# Designing an antibody Fv against a bacterial four helix bundle protein

Our target is a bacterial four helix bundle protein: MRVWSGGVALAEAVYAATRTFPEDERFGLTSQLRRAAVSIPSNIAEGWGRGSRADYRRFVIVARGSLYEVETQLLLSHRFGFLAQEAYADLRNQTQALSRQLQAMVRSLSASPQSP

Our starting Fv, with heavy (H:) and light (L:) chains each numbered sequentially: VH: EVKLVESGGGLGQPGGSLRLSCATSGFEIGGYWMNWARQPPGKALEWLGFIGRAGTDDTTEYSASVKGRFTISRDNSQGILYLQMNTLRAEDSATYYCARSKNGLLDYWGQGTSVTVSS VL: DVLMTQTPLSLPVSLGDQASISCRFSQSSLPSNVNIPVEWYLQKSGQSPKLLIYKTSFRFSGVPDRFSGSGSGTDFTLKISRVEAEDLGVYYCFQSTQLPYTFGGGTKLEIK

The predicted pose of the binder on its target:
Amino acid sequence: MRVWSGGVALAEAVYAATRTFPEDERFGLTSQLRRAAVSIPSNIAEGWGRGSRADYRRFVIVARGSLYEVETQLLLSHRFGFLAQEAYADLRNQTQALSRQLQAMVRSLSASPQSP
Amino acid sequence: EVKLVESGGGLGQPGGSLRLSCATSGFEIGGYWMNWARQPPGKALEWLGFIGRAGTDDTTEYSASVKGRFTISRDNSQGILYLQMNTLRAEDSATYYCARSKNGLLDYWGQGTSVTVSS
Amino acid sequence: DVLMTQTPLSLPVSLGDQASISCRFSQSSLPSNVNIPVEWYLQKSGQSPKLLIYKTSFRFSGVPDRFSGSGSGTDFTLKISRVEAEDLGVYYCFQSTQLPYTFGGGTKLEIK
């Protein structure tokens, strides 16, 4: 639940940040960032709906991959001048926090309850 | 309404210290990047530094002109931003402004407080 | 530091005139492969600065449409189509893409 809410919040922040991207990016970084950001909470929700730990873990790993894509595209957006320093720093902090949550979740879904 | 009010300006001695305060109201100070800038009499604005939002572990950055001498801090519960000015120089004489920012946009500024450093 | 030069330093006008203010980055101060948009602020006499234009060409909330910004690369312009008395003061360009944040030197818009 916490990781899904973090993914939704990141997607909202990406939509807000990309509203002032250049029109030339409509089918470039604007589209790619938004798609990757939405994919994070979408895959978490789908994995939750599957009802097995193995399926849930697989979808959480896909969500983590989408987060790495967002991180790369945010860096590029900053270097191209589409994101100011503060906007990039804020989004990067969100992605780093979510990355830690997704990594912990993958570990938890891999662990046996009977471990020593 | 968003409001920022600087205080603590006045006369300083070279090599001495002053602490400026920026009292804020109408917004949560921890939700914004907070900035200091200054303007010597009759001269251009100069950005001095910022302190980051609560989610940034209060990251700070400074212009080269004040780095190592000035320190930005804040008290989120009281809604107060601070500028500790050490090792004062005559060149630090200016009106000092606080301003909040989001996405690099300094949308609200205080009215300024005057600092004079005499030799 | 990213260096920004404004011209002219002083711009005397009559009310109703068109005004044009330039801001130029020093090319040697720019990091390679970085596009840096410009903000414009107005500081009226005895007041603190107010934001007018962000990301080179977007008007901030409440800013009249007689203000327009343009430019790319190293050269940026603020235009005022019909100067009014409330527009008088000092205009600053600003960048917040690269640390440290920097202002231009200012352009004073004043009556002839």
């Amino acid at each position: 639940m916490r990781v899904w809410s973090g993914g939704v919040a990141l997607a909202e922040a990406v939509y807000a940040a990309t509203r002032t991207f250049p029109e030339d990016e409509r089918f470039g970084l604007t589209s790619q960032l938004r798609r990757a950001a939405v994919s994070i909470p979408s895959n978490i929700a789908e994995g939750w709906g599957r009802g097995s730990r193995a399926d849930y873990r697989r979808f959480v790993i896909v969500a983590r991959g989408s987060l790495y894509e967002v991180e790369t595209q945010l860096l590029l957006s900053h270097r191209f001048g589409f994101l100011a320093q503060e906007a990039y720093a804020d989004l990067r902090n969100q992605t780093q926090a979510l990355s830690r949550q997704l990594q912990a979740m993958v570990r938890s879904l891999s662990a046996s309850p009977q471990s020593p | 309404e968003v409001k920022l009010v600087e205080s603590g300006g006045g006369l300083g001695q070279p090599g001495g210290s002053l602490r400026l305060s920026c009292a804020t109201s109408g917004f949560e100070i921890g939700g914004y990047w907070m900035n200091w800038a200054r303007q010597p009499p009759g001269k251009a604005l100069e950005w001095l530094g910022f302190i980051g939002r609560a989610g940034t572990d209060d990251t700070t950055e400074y212009s080269a002109s004040v780095k190592g001498r000035f320190t930005i801090s804040r008290d989120n519960s009281q809604g107060i931003l601070y500028l500790q000015m050490n090792t004062l120089r005559a060149e630090d004489s200016a009106t000092y402004y606080c301003a909040r920012s989001k996405n690099g946009l300094l949308d609200y500024w205080g009215q300024g407080t005057s600092v004079t450093v005499s030799s | 530091d990213v260096l920004m030069t404004q011209t002219p330093l002083s711009l005397p006008v009559s009310l109703g005139d068109q005004a044009s203010i330039s801001c130029r980055f020093s090319q040697s101060s720019l990091p390679s492969n970085v596009n840096i948009p410009v903000e414009w602020y107005l500081q009226k006499s005895g007041q603190s600065p107010k934001l007018l234009i962000y990301k080179t060409s977007f008007r901030f909330s409440g800013v009249p449409d007689r203000f327009s910004g343009s430019g790319s690369g190293t050269d940026f312009t603020l235009k005022i189509s019909r100067v009014e008395a409330e527009d008088l003061g000092v205009y600053y360009c600003f960048q917040s893409t690269q640390l440290p944040y920097t202002f231009g030197g200012g352009t004073k818009l004043e009556i002839k």

Every structure and binding outcome here is a computer prediction, not a measurement.

## Step 1. L:V34A, L:P37V and L:L99I

We begin with three light-chain changes. L:Val34 grazes the target's Arg79, L:Pro37 rests on its Gly81, and L:Leu99 lies against its Gln85; residues without a prefix are always the target's.

Predicted binding is about the same, so we keep the starting design. Isoleucine preserves the Gln85 contact, while valine only brushes Gly81 and L:Asn35 gains a backbone hydrogen bond to Arg79. These small shifts may offset one another.

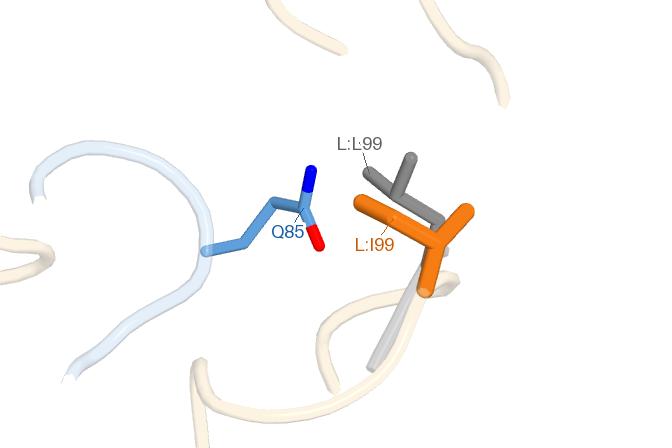
L:L99I beside Gln85, with the old side chain gray, the new one orange and the target blue. Each close-up shows one of several predicted models, with close polar atoms joined by dashes; the discussion ignores those that don't recur across predictions.

## Step 2. H:K102S, H:G104N and L:F58L

H:Lys102 skims Glu86, the backbone of H:Gly104 hydrogen-bonds to that glutamate, and L:Phe58 leans on Thr20.

The trio is predicted to be tolerated, without advantage, and we leave it behind. The asparagine keeps the backbone bond and adds contacts with Ala84, Glu86 and Ala87. But serine and leucine make no lasting contact, and L:Tyr101 loses its hydrogen bond to Glu86. This looks like an even trade.

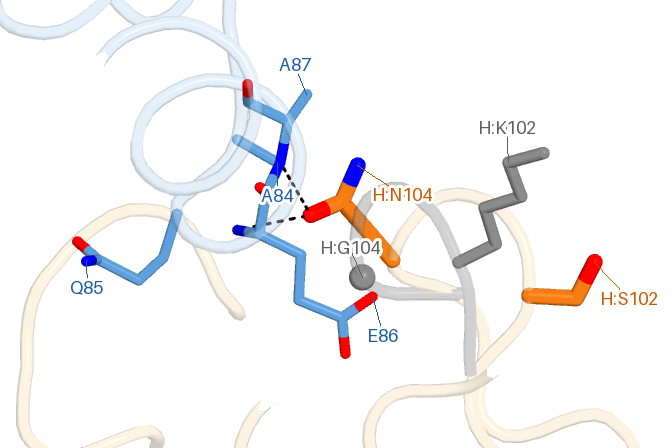
H:G104N and H:K102S with target residues Ala84 through Ala87.

## Step 3. H:R53F and L:Y101G

H:Arg53 forms a salt bridge with Asp90. L:Tyr101 sits against Gln85 and hydrogen-bonds to Glu86.

We get a large predicted loss, and the Fv can no longer be placed reliably. Phenylalanine cannot pair with a negative charge, and glycine has no side chain to replace the tyrosine's. Either could be responsible; we take neither.

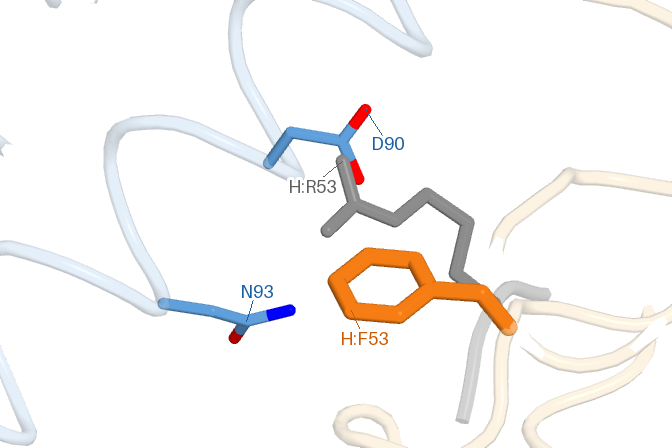
H:R53F near Asp90 and Asn93, overlaid on the earlier design's pose.

## Step 4. H:S101Y and L:V34D

Now we replace H:Ser101, which hydrogen-bonds to Glu86, along with L:Val34 at the fringe near Arg79.

This pair is predicted to be severely damaging and is dropped. No dependable binding arrangement emerges. Tyrosine still offers a hydroxyl, but at the end of a bulky ring that may not fit where serine does. We cannot separate its effect from the aspartate's.

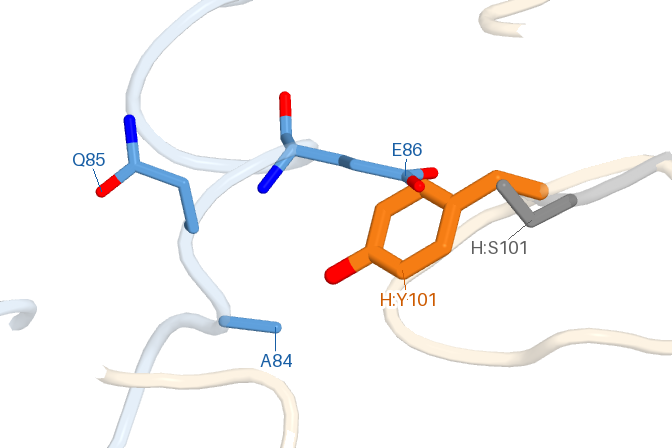
H:S101Y near Ala84, Gln85 and Glu86, overlaid on the earlier design's pose.

## Step 5. H:N35E

H:Asn35, in the first heavy-chain loop, has only a glancing contact with Glu86.

Glutamate here is predicted to impair binding, so asparagine stays. The variant's position on the target is uncertain, but repulsion is a plausible cause: we have put a negative charge beside another.

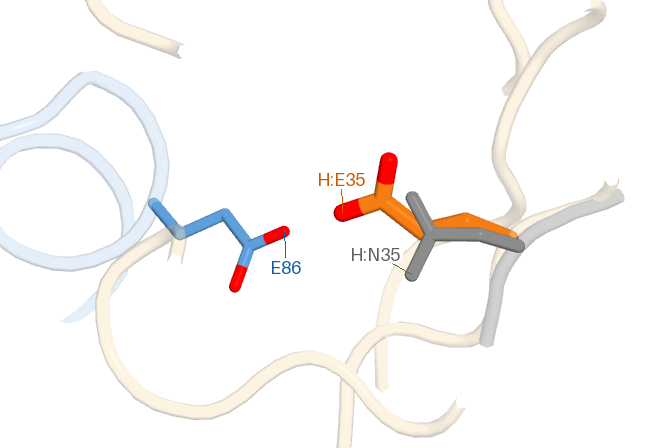
H:N35E near Glu86, overlaid on the earlier design's pose.

## Step 6. L:T97N

In the third light-chain loop, L:Thr97 lightly brushes His78 and Gln85.

The prediction hardly moves, and we stay with the starting design. Asparagine hydrogen-bonds to the backbone of Leu83, and the H:Asn103 backbone bonds to Glu86. Meanwhile L:Tyr101 loses its bond to Glu86, which may cancel the benefit.

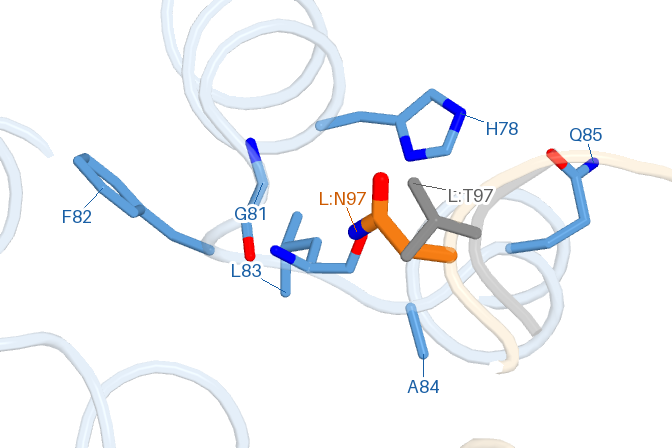
L:T97N with His78 and the target stretch from Gly81 to Gln85.

## Step 7. L:N35K

L:Asn35 hovers at the edge of Arg79, Phe80 and Gly81, where a target helix ends.

Here we have a predicted gain, and this becomes the best design so far. The lysine itself only skims Phe80 and Gly81, so its own contacts do not explain the result. Elsewhere, the H:Asn103 backbone bonds to Glu86, this time without costing the L:Tyr101 bond. The benefit may therefore be indirect.

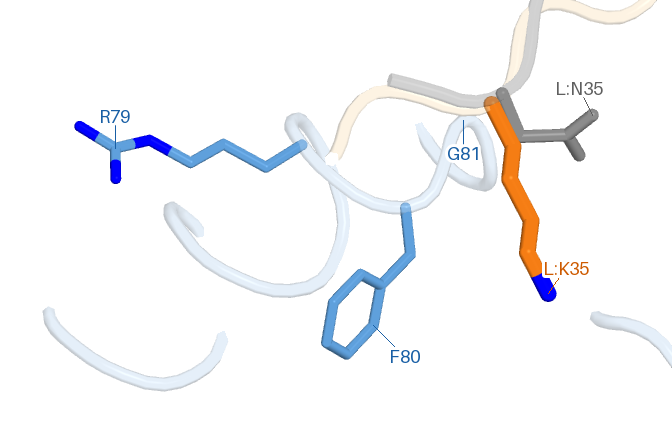
L:N35K beside Arg79, Phe80 and Gly81.

## Step 8. H:S101R

We return to H:Ser101 and its hydrogen bond to Glu86, now changing it alone.

Arginine is predicted to impair binding sharply, and we keep serine. The complex has no trustworthy arrangement. A positive charge beside glutamate sounds attractive, but it needs room. Together with the tyrosine in step 4, this suggests a space suited to a small side chain.

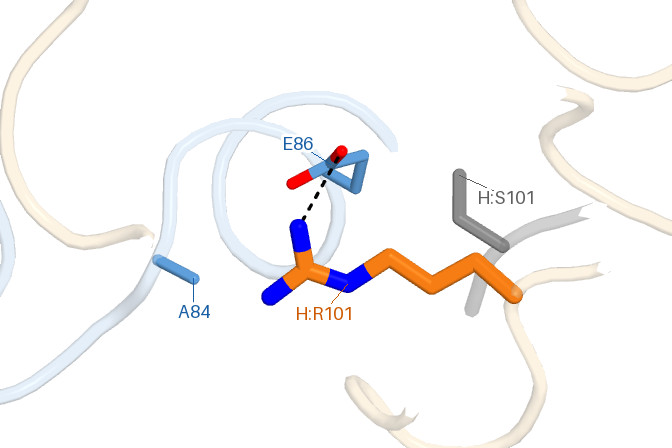
H:S101R with Ala84 and Glu86.

## Step 9. H:R53S, L:F58Y and L:Y101R

These changes affect the H:Arg53 salt bridge to Asp90, the L:Phe58 contact with Thr20, and the hold of L:Tyr101 on Gln85 and Glu86.

The result is a large predicted loss, so all three are discarded. Again the Fv finds no reliable placement. As in step 3, H:Arg53 and L:Tyr101 have gone together, suggesting that at least one matters greatly, though we cannot say which.

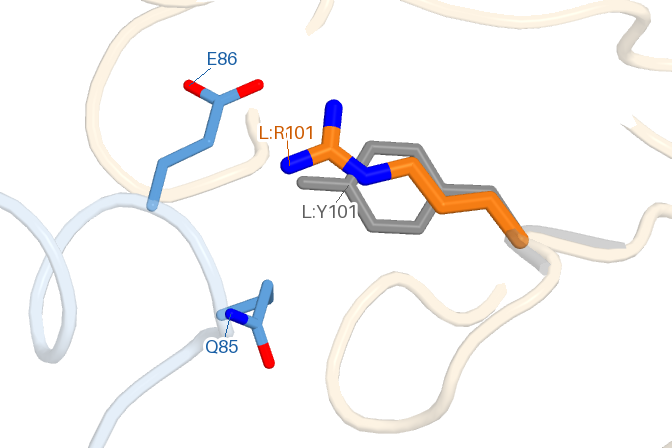
L:Y101R near Gln85 and Glu86, overlaid on the earlier design's pose.

## Step 10. H:G55S and L:T97V

H:Gly55 just reaches Asn93, and in the best design so far L:Thr97 rests against Gly81.

Together these changes are predicted to improve binding, and we carry both forward. H:Ser55 hydrogen-bonds to Asn93 through its backbone. Valine keeps the Gly81 contact, preserving threonine's shape with a methyl in place of the hydroxyl. The new bond or the less polar contact could each help.

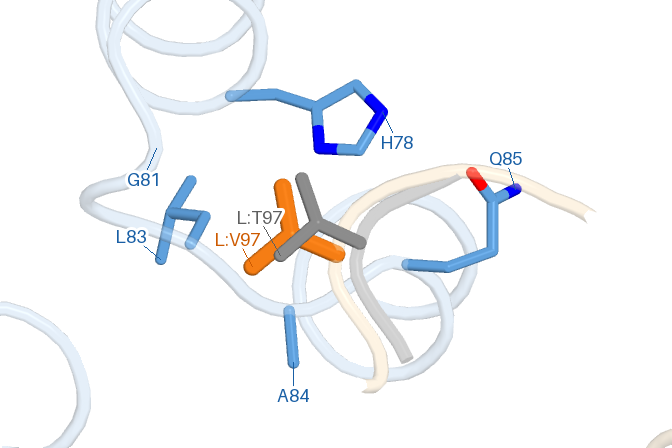
L:T97V with His78, Gly81, Leu83, Ala84 and Gln85.

## Step 11. H:G104H and L:L99I

H:Gly104 offers its backbone to Glu86, while L:Leu99 lies against Gln85.

A large predicted loss follows, and neither change is kept. Both contacts survive, and histidine even reaches Ala84. However, H:Asn103 loses its bond to Glu86 and L:Val97 leaves Gly81. Since the isoleucine was tolerated within step 1, and asparagine at H:104 within step 2, I suspect the larger histidine ring, though it is not tested alone.

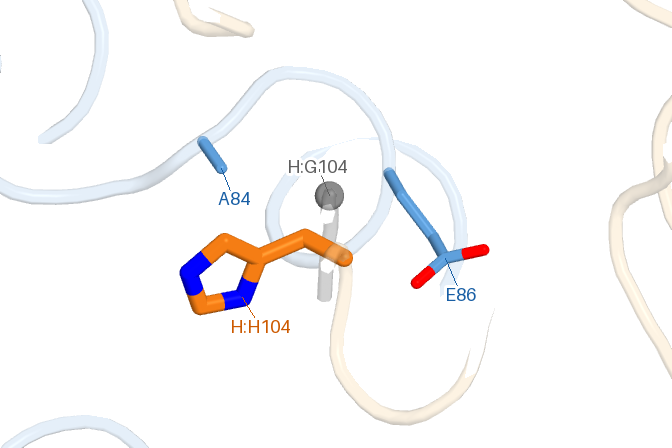
H:G104H beside Ala84 and Glu86.

## Step 12. L:V97L

L:Val97 sits against Gly81, and leucine lengthens it by one carbon.

That small addition is predicted to be highly damaging, so valine stays. Leucine still meets Gly81, but over in the heavy chain H:Ser55 loses its bond to Asn93. Perhaps the extra bulk nudges the whole Fv, where the smaller threonine, asparagine and valine can be accommodated.

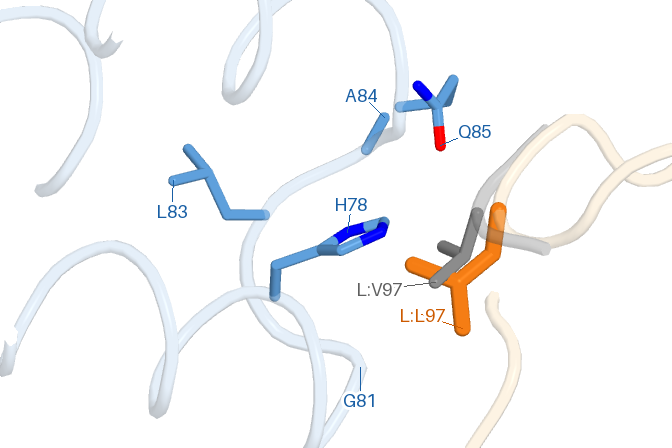
L:V97L with His78, Gly81, Leu83, Ala84 and Gln85.

## Step 13. H:A54I, H:T56V and L:K55R

H:Ala54 has no persistent target contact, and H:Thr56 grazes Asp90. L:Lys55 rests on Thr20 and hydrogen-bonds to it and to the Phe82 backbone.

This combination is predicted to be advantageous and becomes the best design so far. Isoleucine stays clear of the target, while H:Val56 settles against Asn93. Arginine gives up the hydrogen bond to Thr20 but still lies against it, and bonds to the backbones of both Gly81 and Phe82. Its forked tip plausibly suits neighbouring carbonyls in a loop, although the credit belongs to the set.

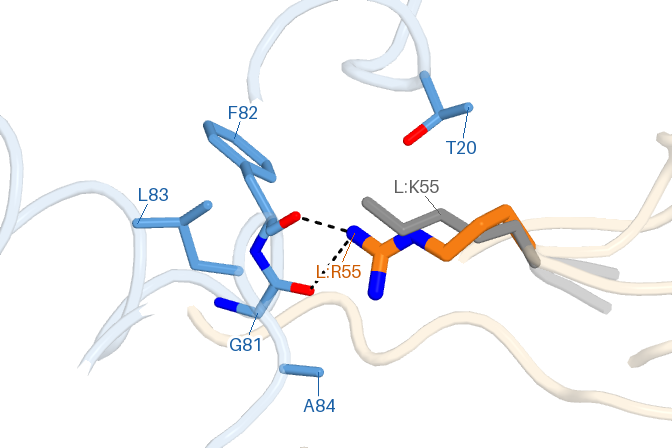
L:K55R with Thr20 and target residues Gly81 through Ala84.

## Step 14. L:L99Y

Next we change L:Leu99, beside Gln85, on its own.

Tyrosine brings a large predicted loss and is rejected. It still contacts Gln85, but H:Phe50 parts from that residue, L:Asn33 from Phe80, and L:Val97 from Gly81. The ring probably displaces its neighbours in a space better suited to an aliphatic side chain.

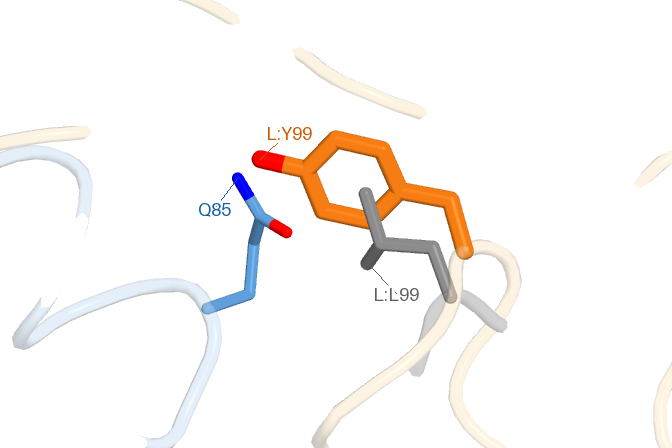
L:L99Y beside Gln85.

## Step 15. L:V34P and L:V97E

L:Val34 brushes Arg79 and Phe80, and L:Val97 rests on Gly81.

The pair is predicted to impair binding severely, and we keep both valines. Glutamate retains Gly81 and adds contact with Ala84, including a hydrogen bond to its backbone. Yet H:Phe50 loses Gln85, and proline only skims Phe80. Glutamate may be too long, echoing leucine in step 12, or proline may distort its loop.

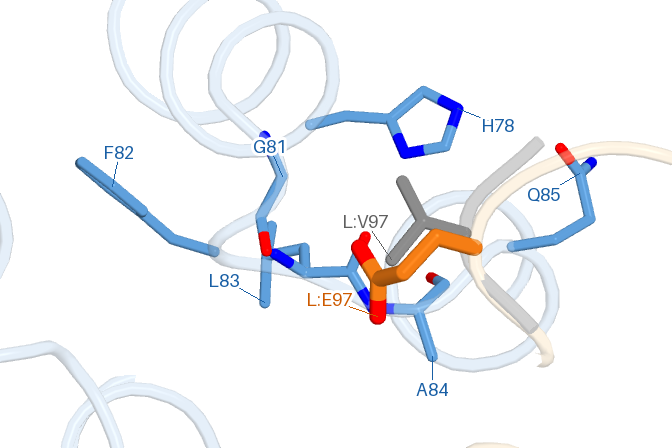
L:V97E with His78 and the target stretch from Gly81 to Gln85.

## Step 16. H:W33Y and L:F58Q

H:Trp33 spreads across Glu86, Ala89 and Asp90, hydrogen-bonding to the aspartate. L:Phe58 covers Thr20.

Again we see a large predicted loss, and we adopt neither change. Tyrosine keeps the hydrogen bond but lies against only Glu86, and glutamine lets go of Thr20. H:Arg53 fits less closely against Asp90, L:Asn33 leaves Phe80, and L:Arg55 loses its bond to Gly81. Reduced aromatic coverage probably loosens the interface, with either change possibly to blame.

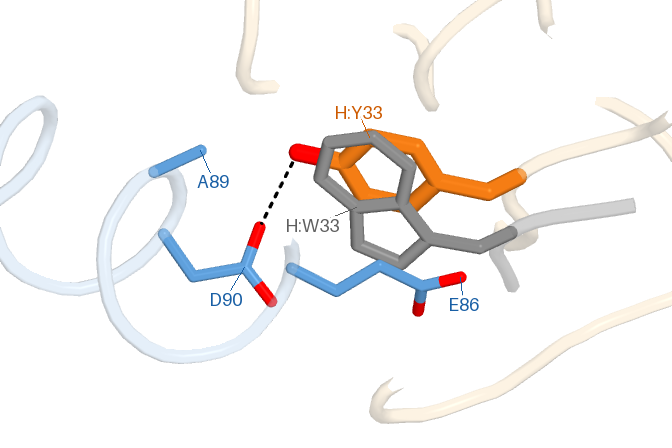
H:W33Y with Glu86, Ala89 and Asp90.

## What this target wants from a binder

The best design overall comes from step 13. It carries H:A54I, H:G55S, H:T56V, L:N35K, L:K55R and L:T97V, and shows a large predicted gain over the start, with a confidently modelled interface.

Its sequence is: VH: EVKLVESGGGLGQPGGSLRLSCATSGFEIGGYWMNWARQPPGKALEWLGFIGRISVDDTTEYSASVKGRFTISRDNSQGILYLQMNTLRAEDSATYYCARSKNGLLDYWGQGTSVTVSS VL: DVLMTQTPLSLPVSLGDQASISCRFSQSSLPSNVKIPVEWYLQKSGQSPKLLIYRTSFRFSGVPDRFSGSGSGTDFTLKISRVEAEDLGVYYCFQSVQLPYTFGGGTKLEIK

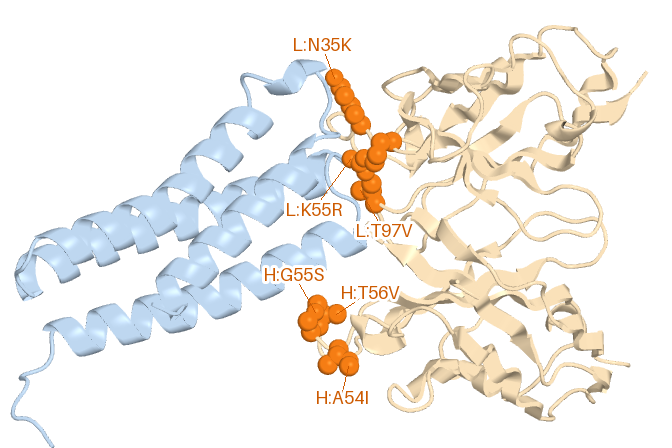
The final complex, with the target pale blue, the binder pale orange and the changed side chains as orange spheres.

The predictions favor surrounding Glu86 with hydrogen-bond donors: a small serine at H:101, the backbones of H:Asn103 and H:Gly104, and the hydroxyl of L:Tyr101. Farther along that helix, they favor the broad ring of H:Trp33 and the positive charge of H:Arg53 at Asp90, with H:Ser55 and H:Val56 meeting Asn93. Gln85 lies against H:Phe50, L:Leu99 and L:Tyr101 and shares a backbone hydrogen bond with L:Ser96.

Around the target's loops, they favor compact valine at L:97 against Gly81, arginine at L:55 for the Gly81 and Phe82 backbones, and phenylalanine at L:58 over Thr20. L:Asn33 rests on Phe80, and L:Lys35 now bonds to it backbone to backbone. Many of these preferences come from combined changes or modelled contacts alone, so their individual weights remain uncertain.

Finally, the predictions argue against negative charge at H:35, against extra bulk at H:101, L:97, L:99 and possibly H:104, and against replacing H:Arg53 and L:Tyr101 together. They favor a new contact when it leaves the rest of the interface in place.